# Reading a minibinder interface on streptococcal cingulin

The binder covers a largely helical surface of a Streptococcus protein annotated as cingulin, where leucines, isoleucine and aromatic rings lie among charged side chains. The binder has 85 residues and meets this surface mainly with its first two helices.

Target sequence: MTERTLSDIESDERLLKEKLESSQAYKRKLQTLKDDIMELQLDFLHSLKLGDAYLTEPYEFEENNDFIQRVNNDAVLLEESYDKRLEKVSQEIVEHENALDNLYYERQVLNQKEKQEKGGKNGQS

Starting binder: DEEKREKYLKIIAKALLKPAKALLKLLDEDNDDPDDDPDPDPDDDPDDDPLDEVIIKIIRNRLDFVKNKSDDFDPEVIKIKKIVK

This is the structural model for those sequences.
């Protein structure tokens, strides 16, 4: 393998840690927003159902019921779309974690190589 | 009973605003992908709407429902309608 310096490894490690922290923060934000938005969808549906008390004409009830059904279907799609986005971000986090694990291994190999060169060789003395 | 119908529309418009604002805030944050991955243009699944498109669809559908019931809009509903379009 092409040999790299500790400085190269440390630079890549800093970049990946920044990416990992950003992805983790984004995931937490998305999860919080998902939970809040799904609760607001239920509140909206409740408001639509209470709205029946303010309607009189058959076409108004039909339109409201059709809209309630659409809101329910949209809520399902929204939850599924959130879960797909959360899964994508989770995969990015895993990829960054794996990359950091690879850098940790590379650092250990380089450190071990340096110890062998310093501590294991007394060729002159 | 026109007074009752107008009350209903105000309840719906008010209930619309809070979720619409939350959804629009999420749209704003979705434009800042924290990982710089390549453009996912090559093969979008047409049955799998991206989150942004689903959010816009939901807001439009709700605004259209309110619009069909009244020509008068809450200023915040008008603001949200402008953003979605």

Every structure and binding effect here is computed, and none is measured. Each step alters the template, meaning the best design so far. Changed positions always belong to the binder, and the residues they touch belong to the target.

## Step 1

I58 packs against D74 and L78, and F65 against F67. Do I to V at position 58 and F to V at position 65 leave binding intact?

Prediction: No, they impair it. The model cannot place the binder confidently. Valine may be too short at either site.

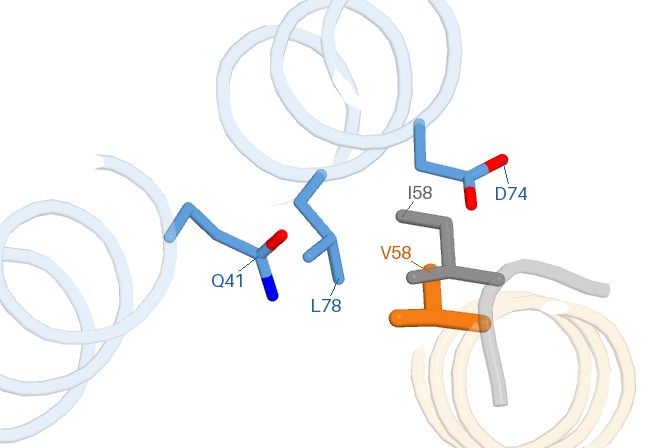
I to V at position 58 near target Q41, D74 and L78, with the old side chain gray, the new one orange and target residues blue. These views use one predicted model apiece and draw its polar contacts as dashes; the description keeps to bonds found in a majority of the models.

## Step 2

D49 grazes S81, while R62 hydrogen-bonds to Q41 and lies against F44 and F67. Do D to K at position 49 and R to A at position 62 strengthen binding?

Prediction: No, binding weakens. No reliable arrangement emerges. Losing arginine's reach is a plausible cause, though neither change is isolated.

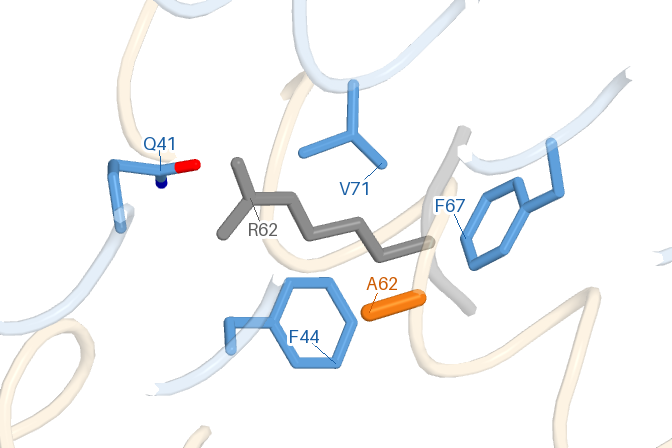
R to A at position 62 near target Q41, F44, F67 and V71.

## Step 3

L23 touches I37 and L78, and K69 forms a salt bridge with E63. With L to R at position 23 and K to L at position 69, is binding up, down or flat?

Prediction: Down. The binder's placement becomes uncertain. Putting charge among nonpolar residues could hurt, as could removing the salt bridge.

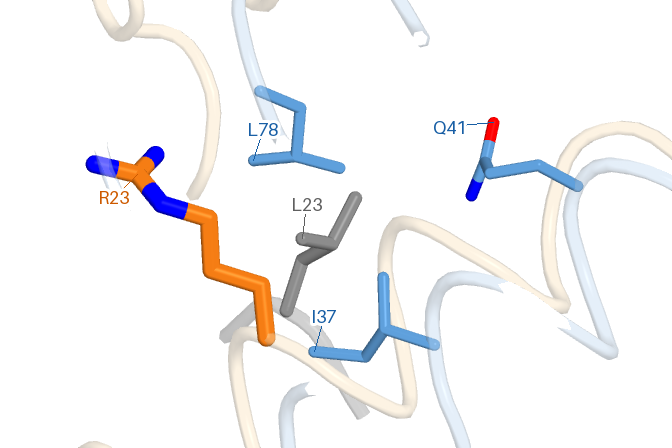
L to R at position 23, overlaid on the earlier pose, near target I37, Q41 and L78.

## Step 4

Y8 contacts G51, Y54 and L55 and hydrogen-bonds to N64; L26 contacts L33 and Y82. Does binding survive Y to H at position 8 and L to M at position 26 unharmed?

Prediction: No, it suffers. Without a trustworthy pose, one can only guess that histidine covers less surface than tyrosine or that methionine fits poorly.

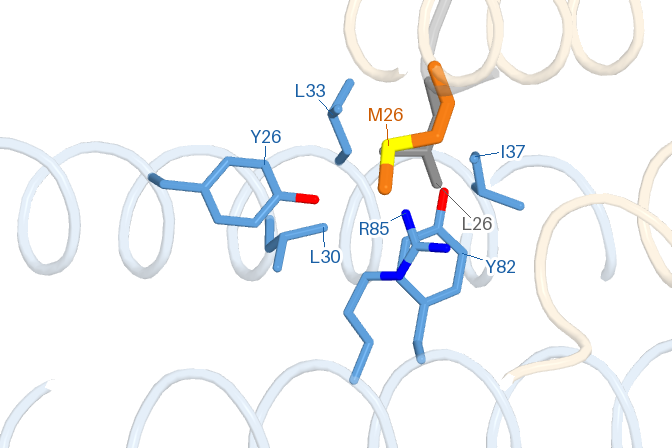
L to M at position 26 near target L33, I37 and Y82.

## Step 5

P19 rests on L40, and loop residue D44 has no steady partner. Do P to M at position 19 and D to Q at position 44 beat the template?

Prediction: Yes, stronger binding results, and both changes carry forward. M19 reaches Q41, and the binder's R62 adds V71 and a salt bridge to D74. Replacing proline may steady the first helix, but the loop change could also contribute.

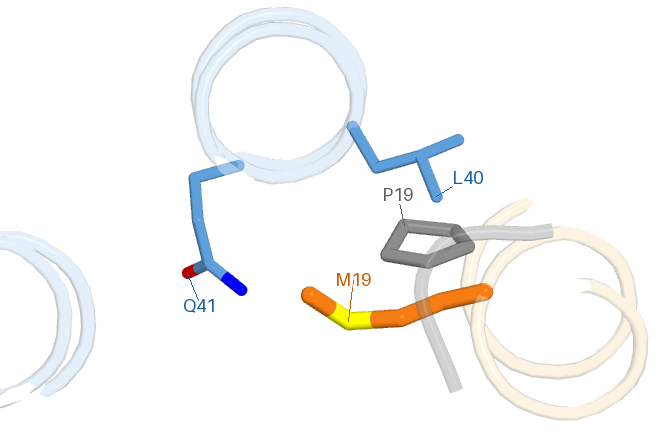
P to M at position 19 near target L40 and Q41.

## Step 6

F65 packs against F67, while the binder's D74 makes no lasting contact. Do F to Y at position 65 and D to S at position 74 send binding up, down or nowhere?

Prediction: Up, and both join the template. Y65 keeps the ring contact with F67, and the binder's I55 gains L78. These contacts do not reveal which change helps.

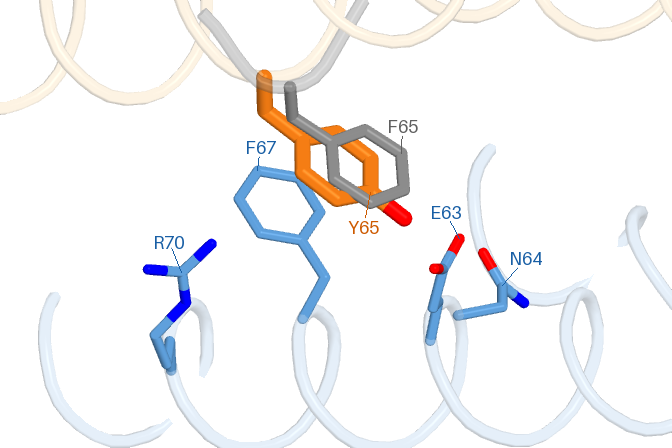
F to Y at position 65 near target E63, N64, F67 and R70.

## Step 7

K25 has no regular partner, and Y65 lies against F67. Do K to R at position 25 and Y to M at position 65 preserve binding?

Prediction: No, they impair it severely. R25 brushes L33 and D36. M65 touches F67 and R70, but the binder's R62 loses F67. An aromatic ring probably suits position 65 better, although R25 may share the blame.

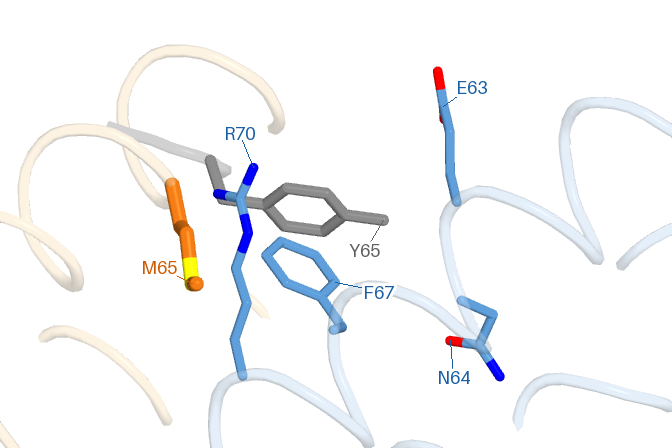
Y to M at position 65 near target F67 and R70.

## Step 8

A22 skims L33, I37 and L40, and Q44 makes no steady contact. Do A to M at position 22 and Q to T at position 44 bring stronger binding?

Prediction: No, binding roughly matches the template, which stays. M22 packs against D36, I37 and L40, so there seems to be room for bulk but little reward.

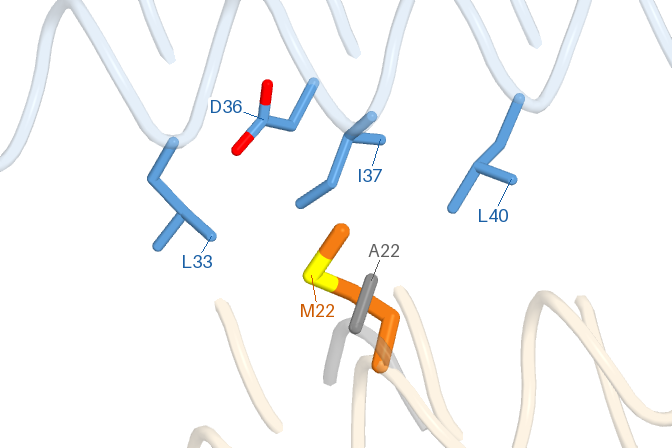
A to M at position 22 near target D36, I37 and L40.

## Step 9

M19 touches L40 and Q41, and I55 touches L78 and Y82. Up, down or flat: what follows M to H at position 19 and I to Y at position 55?

Prediction: Down. Yet H19 hydrogen-bonds to Q41 and reaches F44, while Y55 hydrogen-bonds to Y82 and reaches I37. Burying polar groups may cost more than those bonds return.

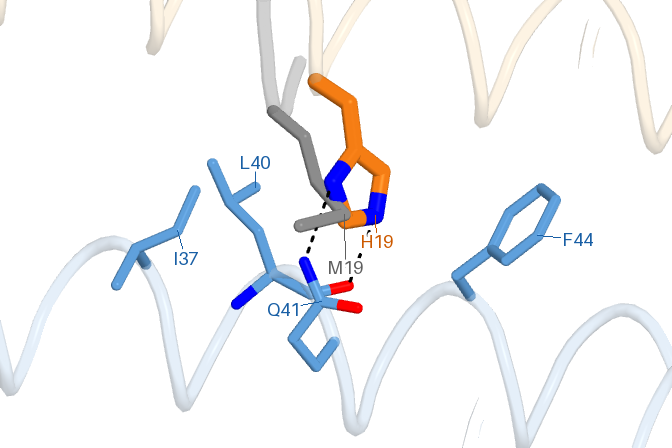
M to H at position 19 near target L40, Q41 and F44.

## Step 10

K4 leans on Y54, and A15 on F44. Do K to R at position 4 and A to G at position 15 leave binding intact?

Prediction: Yes, essentially untouched, and the template stands. R4 adds T56, while G15 only grazes F44. The effects may be small or may cancel.

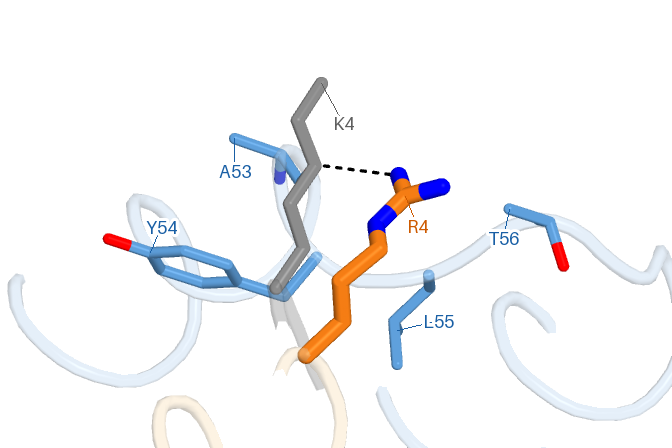
K to R at position 4 near target Y54 and T56.

## Step 11

K69 pairs with the oppositely charged E63. Does K to Y at position 69 outdo the template?

Prediction: No, binding weakens. Y69 still touches E63 but cannot form a salt bridge. Since this change comes alone, it suggests that positive charge matters here.

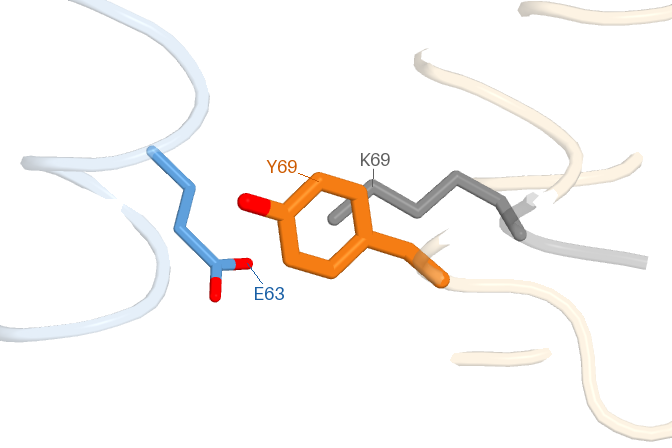
K to Y at position 69 near target E63.

## Step 12

L51 packs against S81 and Y82. Does L to K at position 51 move binding up, move it down or leave it flat?

Prediction: Up, so K51 enters the template. It lies along Y82 and R85, despite sharing the arginine's charge. Lysine's carbon chain can pack while its tip stays in water, but the contacts do not really explain the gain.

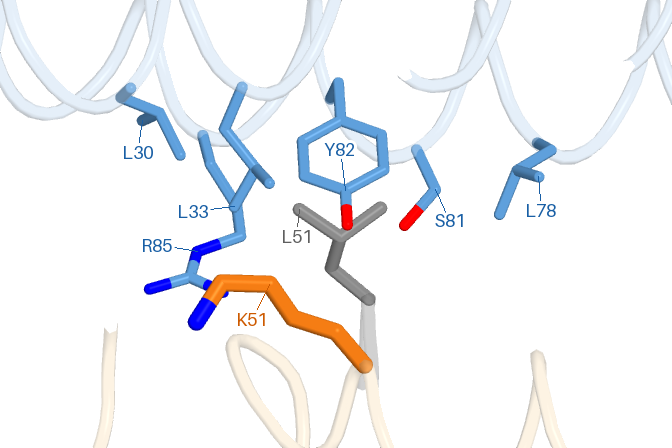
L to K at position 51 near target S81, Y82 and R85.

## Step 13

A22 now rests on L40, and D30 on L33. Is binding preserved with A to M at position 22 and D to R at position 30?

Prediction: No, it is impaired. M22 touches D36 and L40, R30 finds no steady partner, and the binder's L23 loses I37 and L40. Because M22 is tolerated in step 8, on an earlier template, suspicion falls on R30.

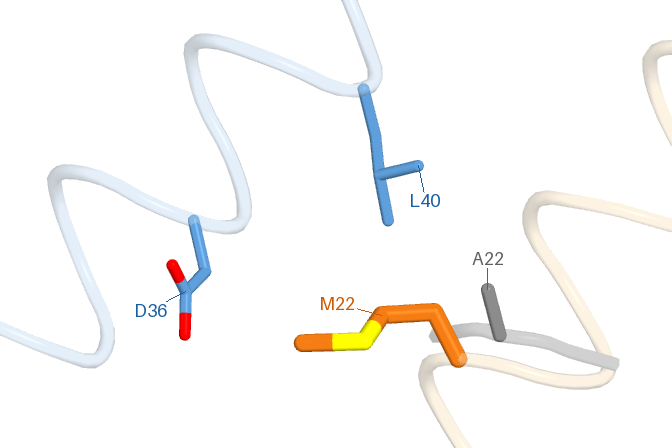
A to M at position 22 near target D36 and L40.

## Step 14

L23 contacts I37 and L40, while V66 has no consistent partner. Do L to V at position 23 and V to L at position 66 improve binding?

Prediction: No, it stays about level, and neither is kept. V23 merely brushes L40, but the binder's M19 picks up L40 and Q41, perhaps compensating.

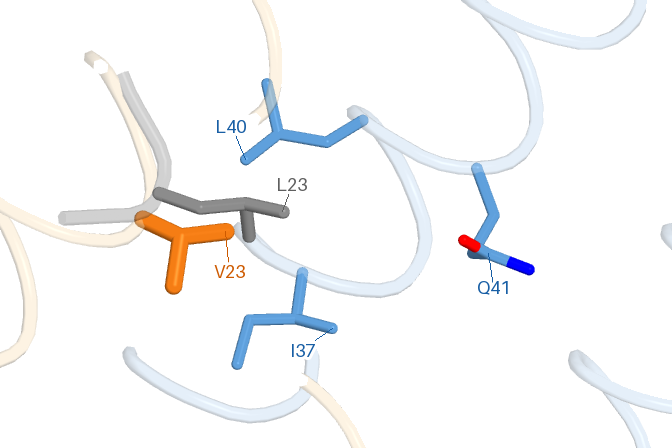
L to V at position 23 near target I37, L40 and Q41.

## Step 15

I12 touches F44 and L48, and L23 touches I37 and L40. With I to V at position 12 and L to V at position 23, is binding up, down or flat?

Prediction: Flat, so the template remains. V12 keeps L48 but loses F44, and V23 loosens its contacts. Both sites appear to tolerate a smaller nonpolar residue.

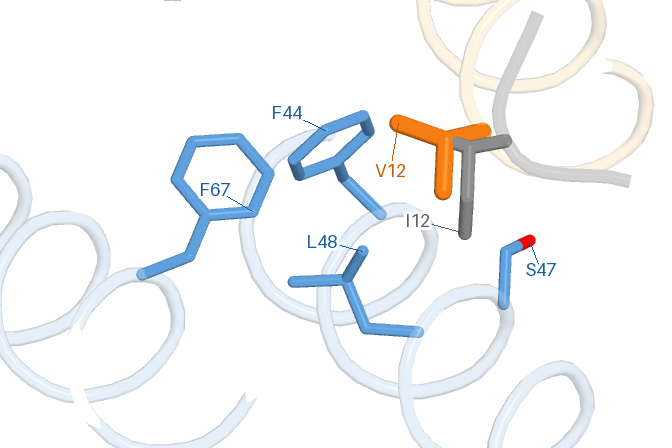
I to V at position 12 near target F44 and L48.

## Step 16

Loop residue D47 has no steady contact, and K51 lies along Y82 and R85. Do D to E at position 47 and K to L at position 51 leave binding intact?

Prediction: No, it drops sharply. E47 finds no partner, and L51 touches S81, Y82 and R85. Undoing step 12 is the likely cause, though the contacts do not show why.

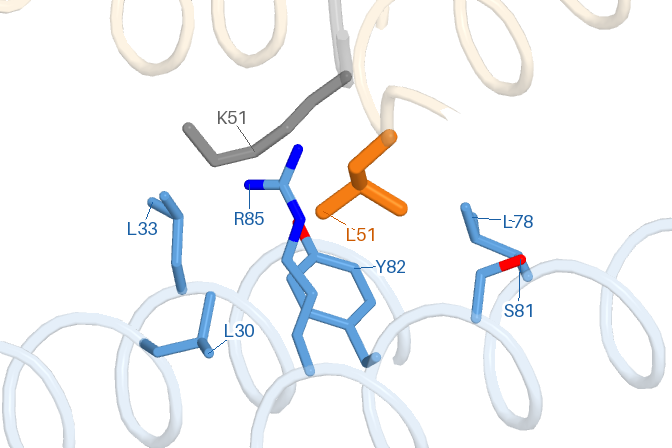
K to L at position 51 near target S81, Y82 and R85.

## Step 17

K7 packs against Y54, and L16 against F44. Do K to L at position 7 and L to R at position 16 tighten binding?

Prediction: No, it weakens greatly. No dependable pose is found. A charge beside F44 may disrupt the nonpolar core of the interface, but L7 cannot be excluded.

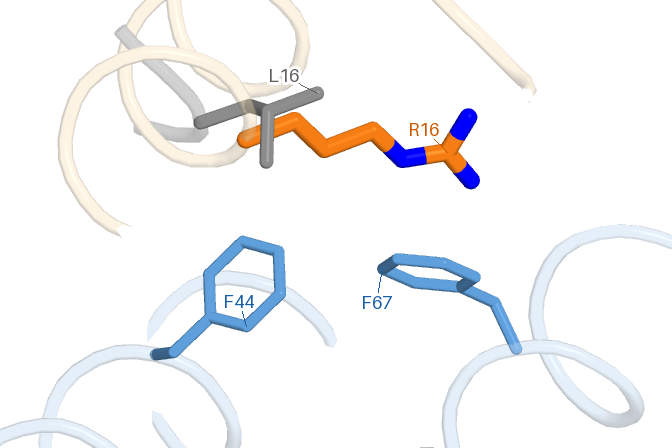
L to R at position 16 near target F44 and F67.

## Step 18

Neither D47 nor K82 touches the target steadily. Up, down or flat: what follows D to E at position 47 and K to E at position 82?

Prediction: Flat, and neither is kept. Both remain without steady contacts. E47 seems harmless here, which further implicates position 51 in step 16.

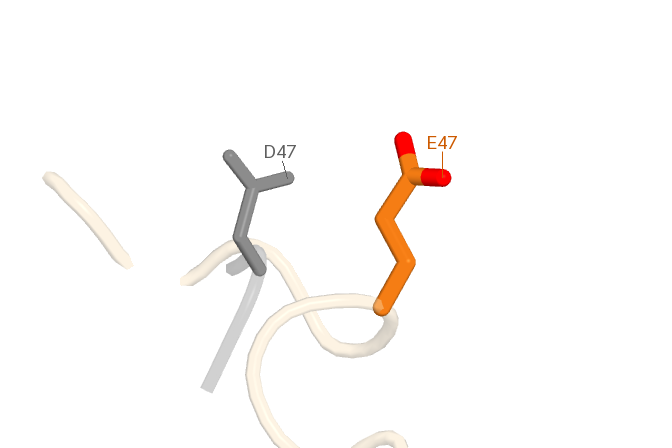
D to E at position 47, with the old binder overlaid on the new pose and no target residue close enough to draw.

## What this target asks for

The best design comes from step 12 and carries M19, Q44, K51, Y65 and S74. Its modelled interface is confident, and it is predicted to bind far better than the start.

Final binder: DEEKREKYLKIIAKALLKMAKALLKLLDEDNDDPDDDPDPDPDQDPDDDPKDEVIIKIIRNRLDYVKNKSDDFSPEVIKIKKIVK

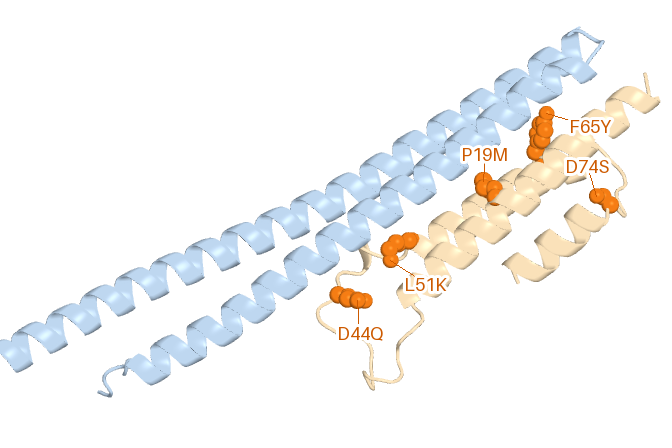
The final complex, with the target pale blue, the binder pale orange and side chains that differ from the start as orange spheres.

The predictions favor a mostly nonpolar face on the first helix. Binder positions 12, 15, 16 and 19 surround target F44, position 23 meets I37 and L40, and the binder's Y8 packs against L55 and hydrogen-bonds to N64.

On the second helix, they favor isoleucine at 55 against target L78, arginine at 62 spanning Q41, F44 and F67, and an aromatic ring at 65 against F67. The clearest evidence, from single changes, supports lysine over leucine at 51, beside target Y82, and lysine over tyrosine at 69, opposite E63.

Paired changes suggest, less firmly, avoiding arginine at binder positions 16, 23 and 30, proline at 19, polar rings at 19 and 55, and shorter side chains at 58, 62 and 65. Extra contacts alone do not reliably improve predicted binding.